# Substitutions in a nanobody against a Rhizoctonia solani DRBM protein

The target is a DRBM domain-containing protein from Rhizoctonia solani.

Target sequence, possibly a single domain: MSRQPDPVMTLNNILQRQGRTNALLWKETSVGPAHDPTWTVTAFIDRVEYGYGTCPRKMDARQEAARKVIFLTWLFRL

Starting nanobody, numbered sequentially rather than by an antibody scheme: EVQLVESGGGLVQAGGSLRLSCVASGITSGSHVLAWYRQPPGNERDWVATIFRELTKSADSVKGRFTVSRDNAKNTLYLQMNSLEPEDTATYYCWDYSHHIWGQGTLVTVSS

All structures and outcomes described here are computed predictions, and none comes from an experiment.

## 1. S98N

The first mutant modeled is S98N, and it appears to leave binding to the target about the same. In the binder's CDR3 loop, Ser98 makes a backbone hydrogen bond to target Lys68. Asparagine keeps that bond and also rests against target Tyr52, but the added contact brings no evident gain. The starting sequence remains the working design.

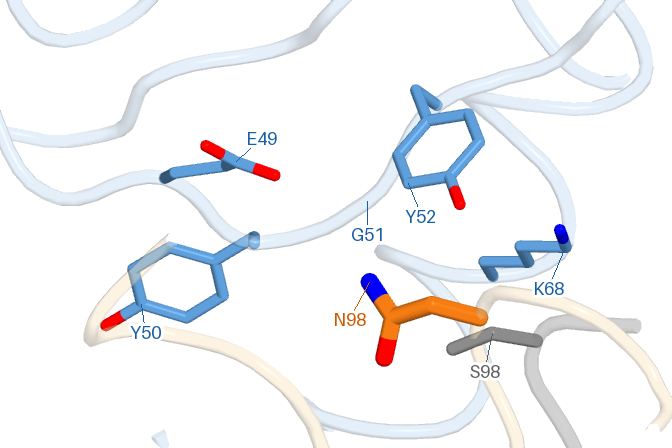
S98N beside target Glu49, Tyr50, Tyr52 and Lys68, with the old side chain gray, the new one orange and the target blue. The close-ups each come from a single predicted structure, whose polar contacts are dashed; the description keeps to bonds found in a majority of the models.

## 2. L55Y/Y97R

L55Y/Y97R is predicted to be a worse binder. Leu55 in CDR2 lies against target Phe76 and Leu78, and Tyr97 in CDR3 against target Lys68 and Phe71. The mutant cannot be placed reliably on the target. Arginine may bring unwelcome positive charge near Lys68, or tyrosine may fit the leucine's site poorly, but their effects cannot be separated. Neither is kept.

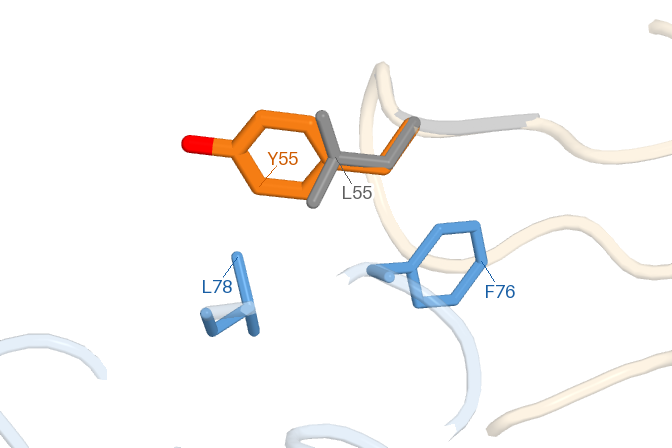
L55Y, overlaid on the working design's pose, beside target Phe76 and Leu78.

## 3. Y97K

For the Y97K mutant, predicted binding deteriorates. The binder's Tyr97 offers a broad ring to target Phe71 and Lys68, whereas the lysine mutant has no dependable pose. Losing the ring and setting one lysine beside another are both plausible costs. Tyr97 stays.

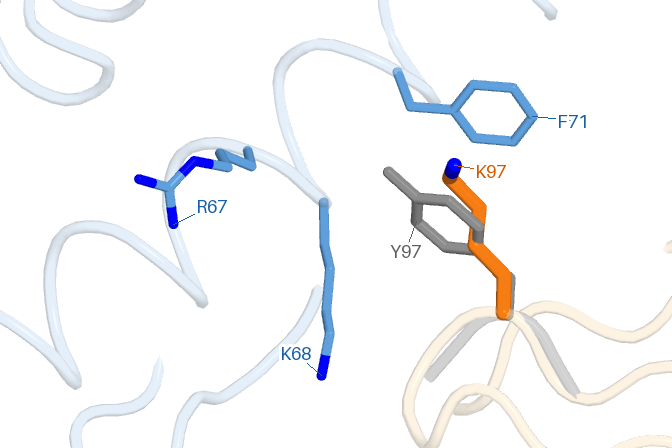
Y97K, overlaid on the working design's pose, near target Arg67, Lys68 and Phe71.

## 4. V33I

Here the modeled substitution is V33I, and it appears to enhance binding. Val33 in CDR1 touches only target Leu72. Isoleucine, one carbon larger, also reaches target Lys68 and Phe71, probably filling spare room against this helix with nonpolar surface. V33I enters the working design.

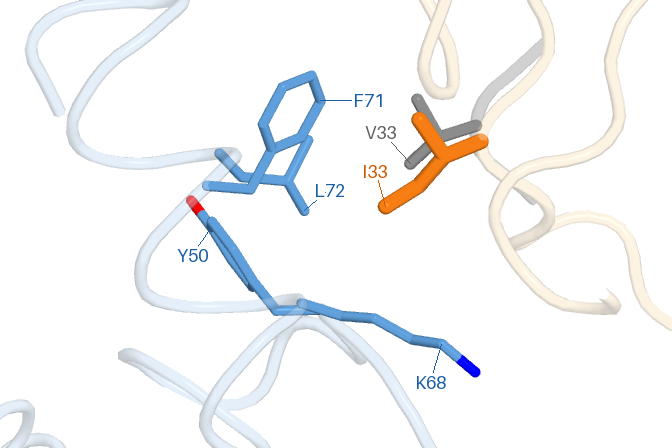
V33I among target Tyr50, Lys68, Phe71 and Leu72.

## 5. I33V/R53S/Y97T/S98P

I33V/R53S/Y97T/S98P gives a far worse binder in the prediction, with no clear placement on the target. In the working design, Ile33 and Tyr97 cover the target helix, Arg53 touches target Val48 and bonds to the backbone of target Glu49, and Ser98 makes its backbone bond to target Lys68.

Valine, serine and threonine all offer less reach than the residues they replace, and proline lacks a backbone NH. Any of these could contribute, and all are discarded.

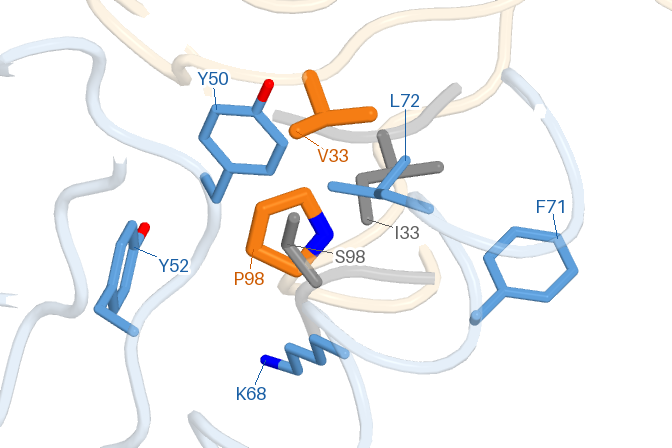
I33V and S98P with target Tyr50, Tyr52, Lys68, Phe71 and Leu72.

## 6. H32N

With H32N, binding is expected to improve. His32 in CDR1 hydrogen-bonds to target Tyr52. Asparagine bonds instead to the backbone of target Tyr50, while binder Gly30 gains a backbone bond to target Tyr52. The smaller amide may let the loop settle better along the target strand. H32N is carried forward.

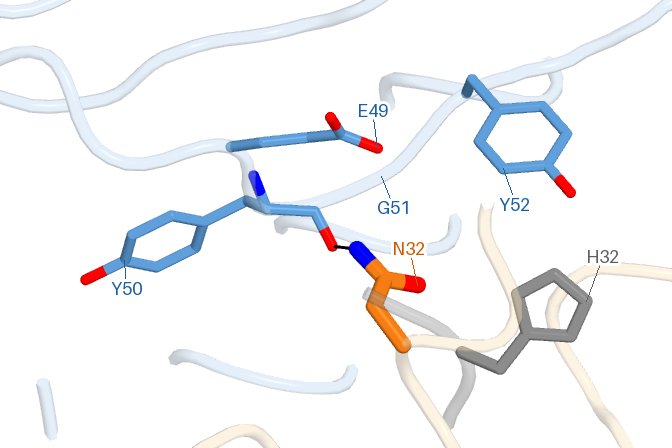
H32N alongside target Glu49, Tyr50, Gly51 and Tyr52.

## 7. T50I

When T50I is modeled, it appears to impair binding severely. Thr50 in CDR2 touches target Leu75 and Phe76, while isoleucine touches target Phe71 and Leu75. Elsewhere in the binder, Gly30 loses its bond to target Tyr52, Ile33 leaves target Lys68, and framework Trp47 leaves target Leu75.

Even beside a hydrophobic patch, extra nonpolar bulk can apparently displace its neighbors. The working design keeps Thr50.

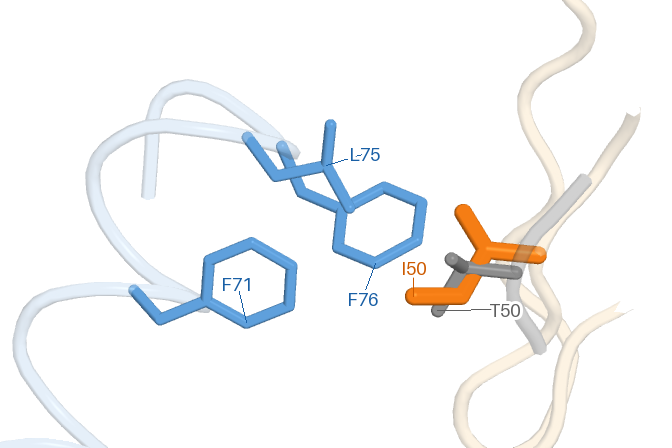
T50I next to target Phe71, Leu75 and Phe76.

## 8. N32D

N32D is computed to be a much worse binder. The binder's Asn32 bonds to the backbone of target Tyr50, but the mutant's position is uncertain. Aspartate has nearly the same shape, yet its side chain cannot donate a hydrogen bond and would bring negative charge near target Glu49. Either difference could explain the result, and Asn32 stays.

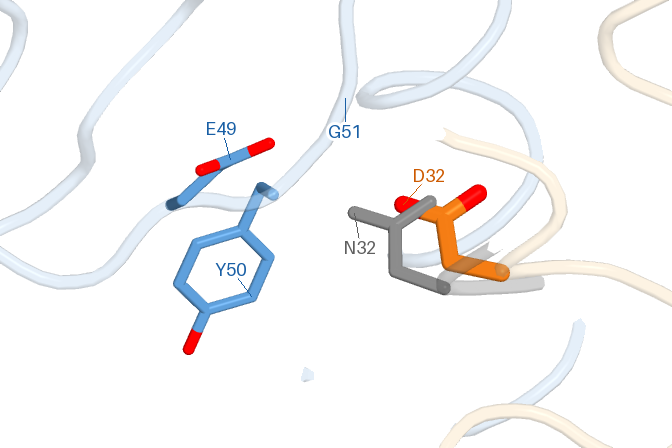
N32D near target Glu49, Tyr50 and Gly51.

## 9. N32S

For N32S, modeled binding weakens. Serine gives up the bond to the target Tyr50 backbone and only grazes target Tyr52, which also loses its bond with binder Gly30. In exchange, binder Ser31 contacts target Glu49 and binder Arg53 bonds to that residue's backbone.

Serine is probably too short to replace the amide, though being neutral may make it less costly than aspartate. N32S is dropped.

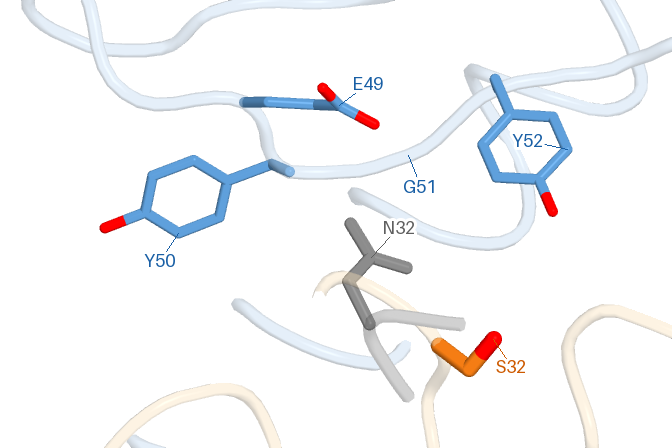
N32S with target Glu49, Tyr50, Gly51 and Tyr52.

## 10. F52I

The model of F52I suggests greatly impaired binding. Phe52 in CDR2 sits among target Tyr50, Leu72 and Phe76, bridging strand and helix. With isoleucine, no trustworthy pose emerges. Hydrophobicity alone seems insufficient at a site that suits a broad, flat ring. The working design is unchanged.

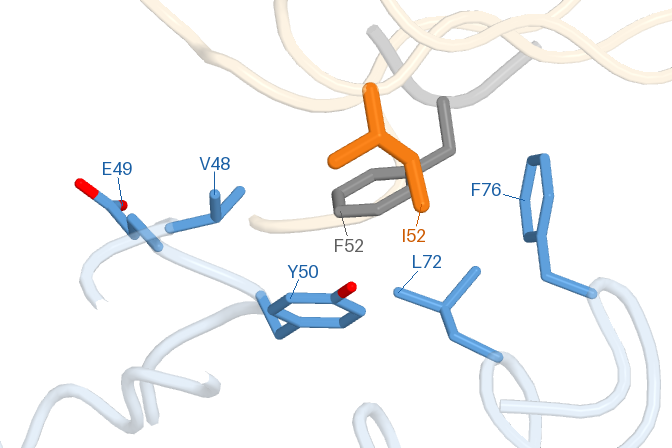
F52I amid target Val48, Tyr50, Leu72 and Phe76.

## 11. I33L/L55P

I33L/L55P is predicted to be a far poorer binder, and its contacts cannot be assigned. In the working design, Ile33 meets target Lys68 and Leu72, and Leu55 meets target Phe76 and Leu78. Leucine branches differently from isoleucine, and proline could distort CDR2, so either may be responsible. Both are set aside.

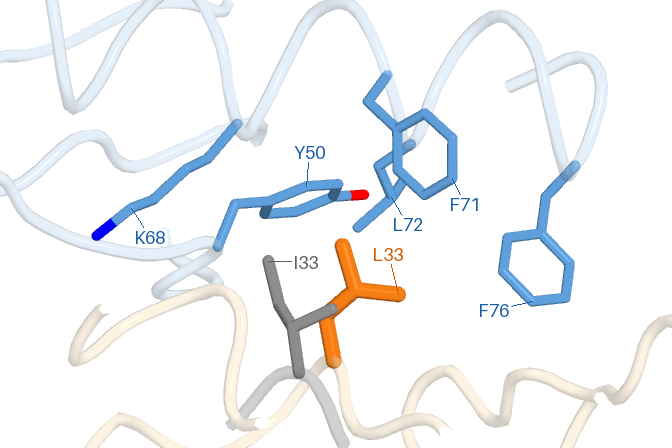
I33L with target Tyr50, Lys68, Phe71, Leu72 and Phe76.

## 12. F52W/L55R/S98N/H100L

For F52W/L55R/S98N/H100L, predicted binding improves. Binder Trp52 keeps the phenylalanine's contacts, reaches target Leu78 and bonds to the target Tyr50 backbone, as its larger ring and indole NH would allow. The other substituted residues give something up. Arg55 retains target Phe76 but not Leu78, Asn98 retains target Tyr52 but not the bond to Lys68, and Leu100 merely brushes target Lys68 where histidine bonded to target Glu64.

Elsewhere in the binder, Asn32 gains a bond to target Glu49, Tyr97 a backbone bond to target Lys68, and His99 a contact with target Tyr52. Binder Lys57 is also no longer close to the like-charged target Arg77. Tryptophan is an appealing explanation, but no mutant isolates it. All four substitutions join the working design.

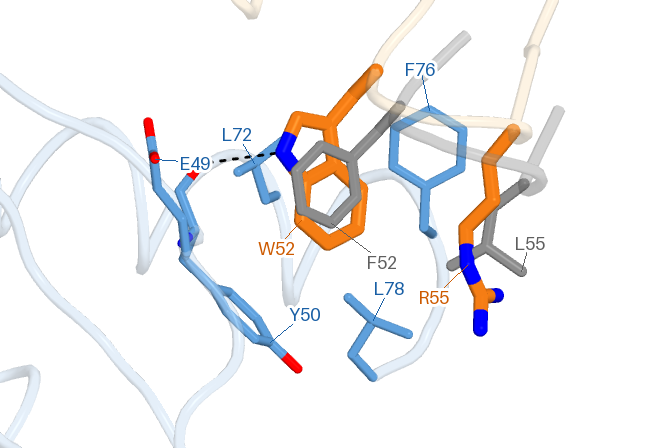
F52W and L55R beside target Glu49, Tyr50, Leu72, Phe76 and Leu78.

## 13. Y97E

Y97E is modeled in this case, and it appears to impair binding sharply. Glutamate still touches target Lys68 but loses the tyrosine's backbone bond to it and its contact with target Phe71. CDR1 rearranges too: Gly30 and Asn32 lose their existing bonds, while Ser31 engages target Glu49 and Asn32 turns to target Tyr52.

Since both charges fare poorly at binder position 97, ring packing probably matters more than pairing with the target lysine. Tyr97 is retained.

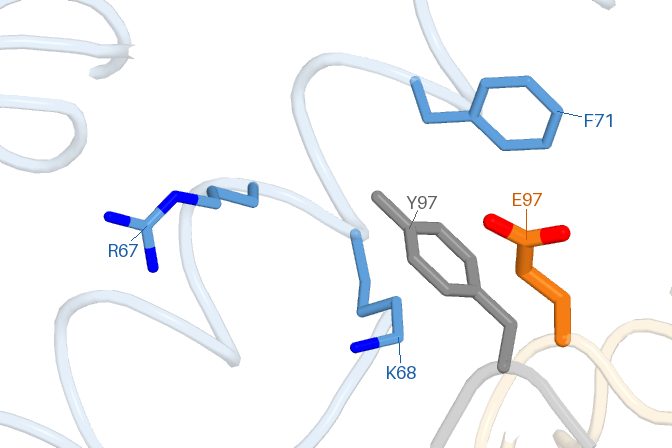
Y97E facing target Arg67, Lys68 and Phe71.

## 14. G30I/H99Q

G30I/H99Q is computed to be a better binder. Binder Ile30 has no lasting target contact, whereas glycine made a backbone bond to target Tyr52, and binder Gln99 only skims that tyrosine, against which histidine rested. Binder Ser31 now meets target Tyr52 and binder Trp52 reaches target Val48, although binder Asn32 loses its bond to target Glu49.

These mixed changes do not clearly explain the gain. Both substitutions are carried forward.

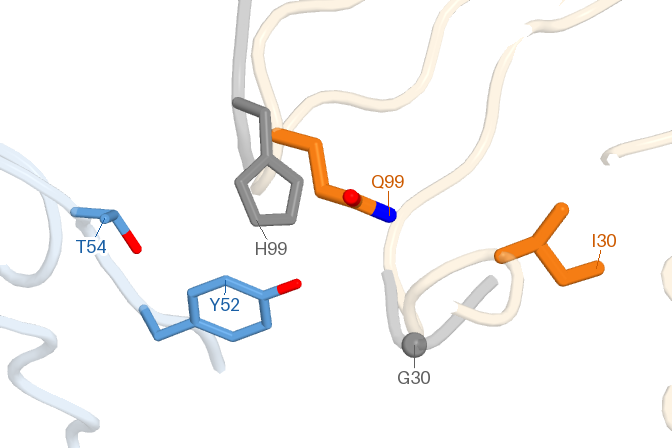
G30I and H99Q near target Tyr52 and Thr54.

## 15. N32P/Y97V

With N32P/Y97V, binding is expected to deteriorate greatly. Proline touches target Tyr52 but loses the asparagine's bond to the target Tyr50 backbone. Valine keeps the backbone bond to target Lys68 without the tyrosine's packing against Lys68 and Phe71.

Binder Trp52 gains a bond to the target Glu49 backbone, and binder Gln99 replaces Ser31 against target Tyr52, evidently without compensating. Both substitutions could contribute, and neither is kept.

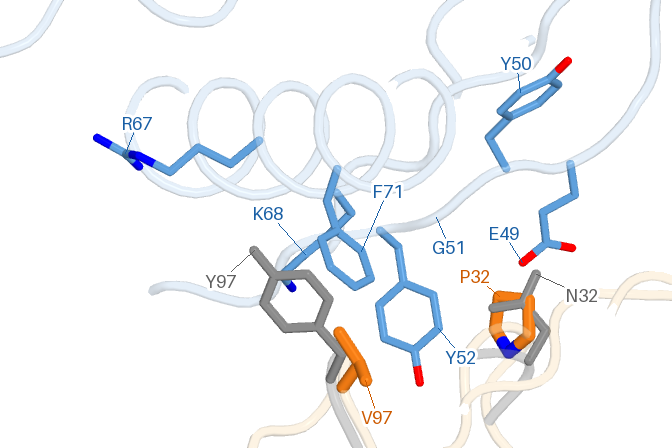
N32P and Y97V with target Tyr50, Tyr52, Lys68 and Phe71.

## 16. S31A/I33F

Modeling S31A/I33F points to strongly impaired binding. Alanine loses the serine's contact with target Tyr52. Phenylalanine adds target Phe71 to the isoleucine's partners, Lys68 and Leu72. Binder Thr50 gains target Phe76 and binder Gln99 bonds to target Tyr52, but binder Asn32 loses the target Tyr50 backbone.

The ring may push CDR1 out of position, though the alanine could also matter. Added contacts need not mean a better fit, and the pair is discarded.

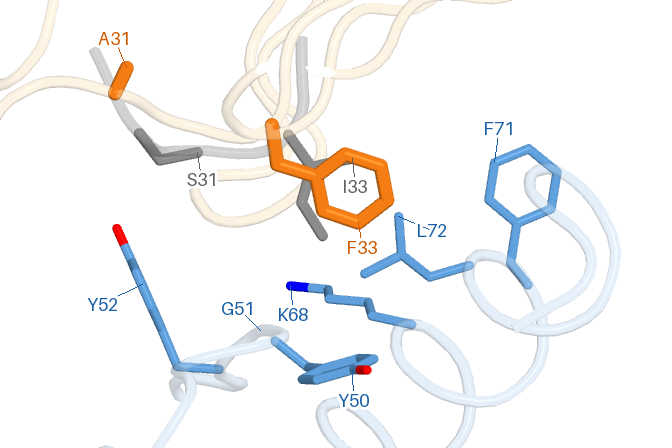
S31A and I33F beside target Tyr50, Tyr52, Lys68, Phe71 and Leu72.

## 17. N98L

N98L makes a much weaker binder in the prediction. In the working design, Asn98 now both lies against target Tyr52 and bonds to its backbone. The leucine mutant finds no convincing pose, perhaps because a similarly sized but nonpolar side chain cannot satisfy that backbone. Asn98 stays.

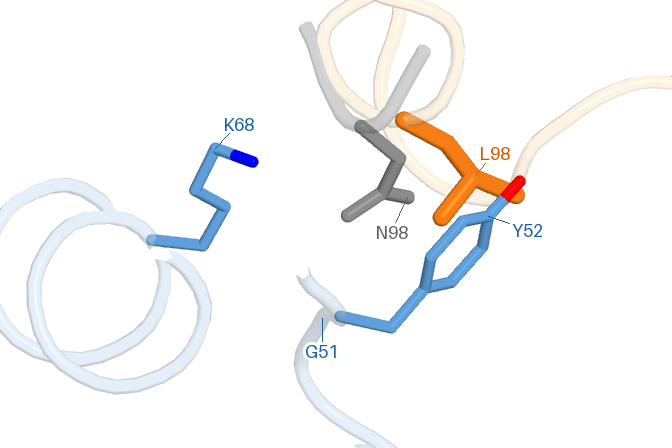
N98L, overlaid on the working design's pose, near target Gly51, Tyr52 and Lys68.

## 18. I33V

For the I33V mutant, computed binding falls steeply. Valine keeps target Leu72 but loses the isoleucine's contact with target Lys68, and a new bond from binder Trp52 to the target Glu49 backbone does not make up for it. Together with mutant 4, this suggests that the extra carbon matters in both backgrounds. Ile33 stays.

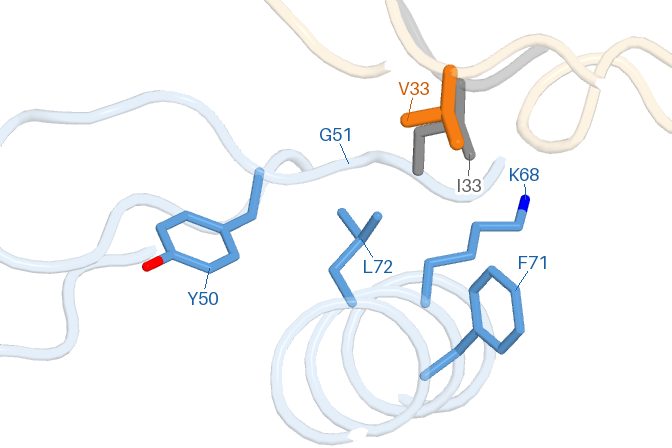
I33V among target Tyr50, Lys68, Phe71 and Leu72.

## The final design

The best design is mutant 14, which carries G30I/H32N/V33I/F52W/L55R/S98N/H99Q/H100L relative to the start. It is predicted to bind far better than the starting nanobody, and its interface is modeled with confidence.

Final sequence: EVQLVESGGGLVQAGGSLRLSCVASGITSISNILAWYRQPPGNERDWVATIWRERTKSADSVKGRFTVSRDNAKNTLYLQMNSLEPEDTATYYCWDYNQLIWGQGTLVTVSS

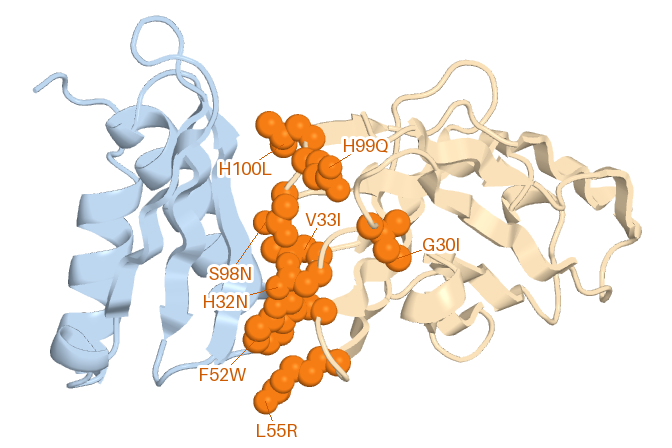
The final complex, with the target pale blue, the binder pale orange and side chains that differ from the start as orange spheres.

## What this target wants from a binder

The predictions favor closely fitted nonpolar packing on the target helix. Binder position 52 suits a large aromatic, with tryptophan spanning target Val48, Tyr50, Leu72, Phe76 and Leu78. Binder position 97 suits tyrosine against target Lys68 and Phe71, and position 33 suits isoleucine against target Lys68 and Leu72. Binder Trp47, Thr50, Arg55 and Lys57 cover the patch around target Leu75 and Phe76, although Lys57 is again near target Arg77 in the final model.

Along the target strand, the predictions favor neutral polar side chains. Asparagine at binder position 32 bonds to the target Tyr50 backbone, and asparagine at 98 to the target Tyr52 backbone, though serine does about as well at 98 in the starting design.

They disfavor a charge at binder position 97, aspartate or serine at 32, valine at 33, isoleucine at 50 or 52, and leucine at 98. Loop prolines, and leucine or phenylalanine at 33, also look risky, but appear only alongside other substitutions.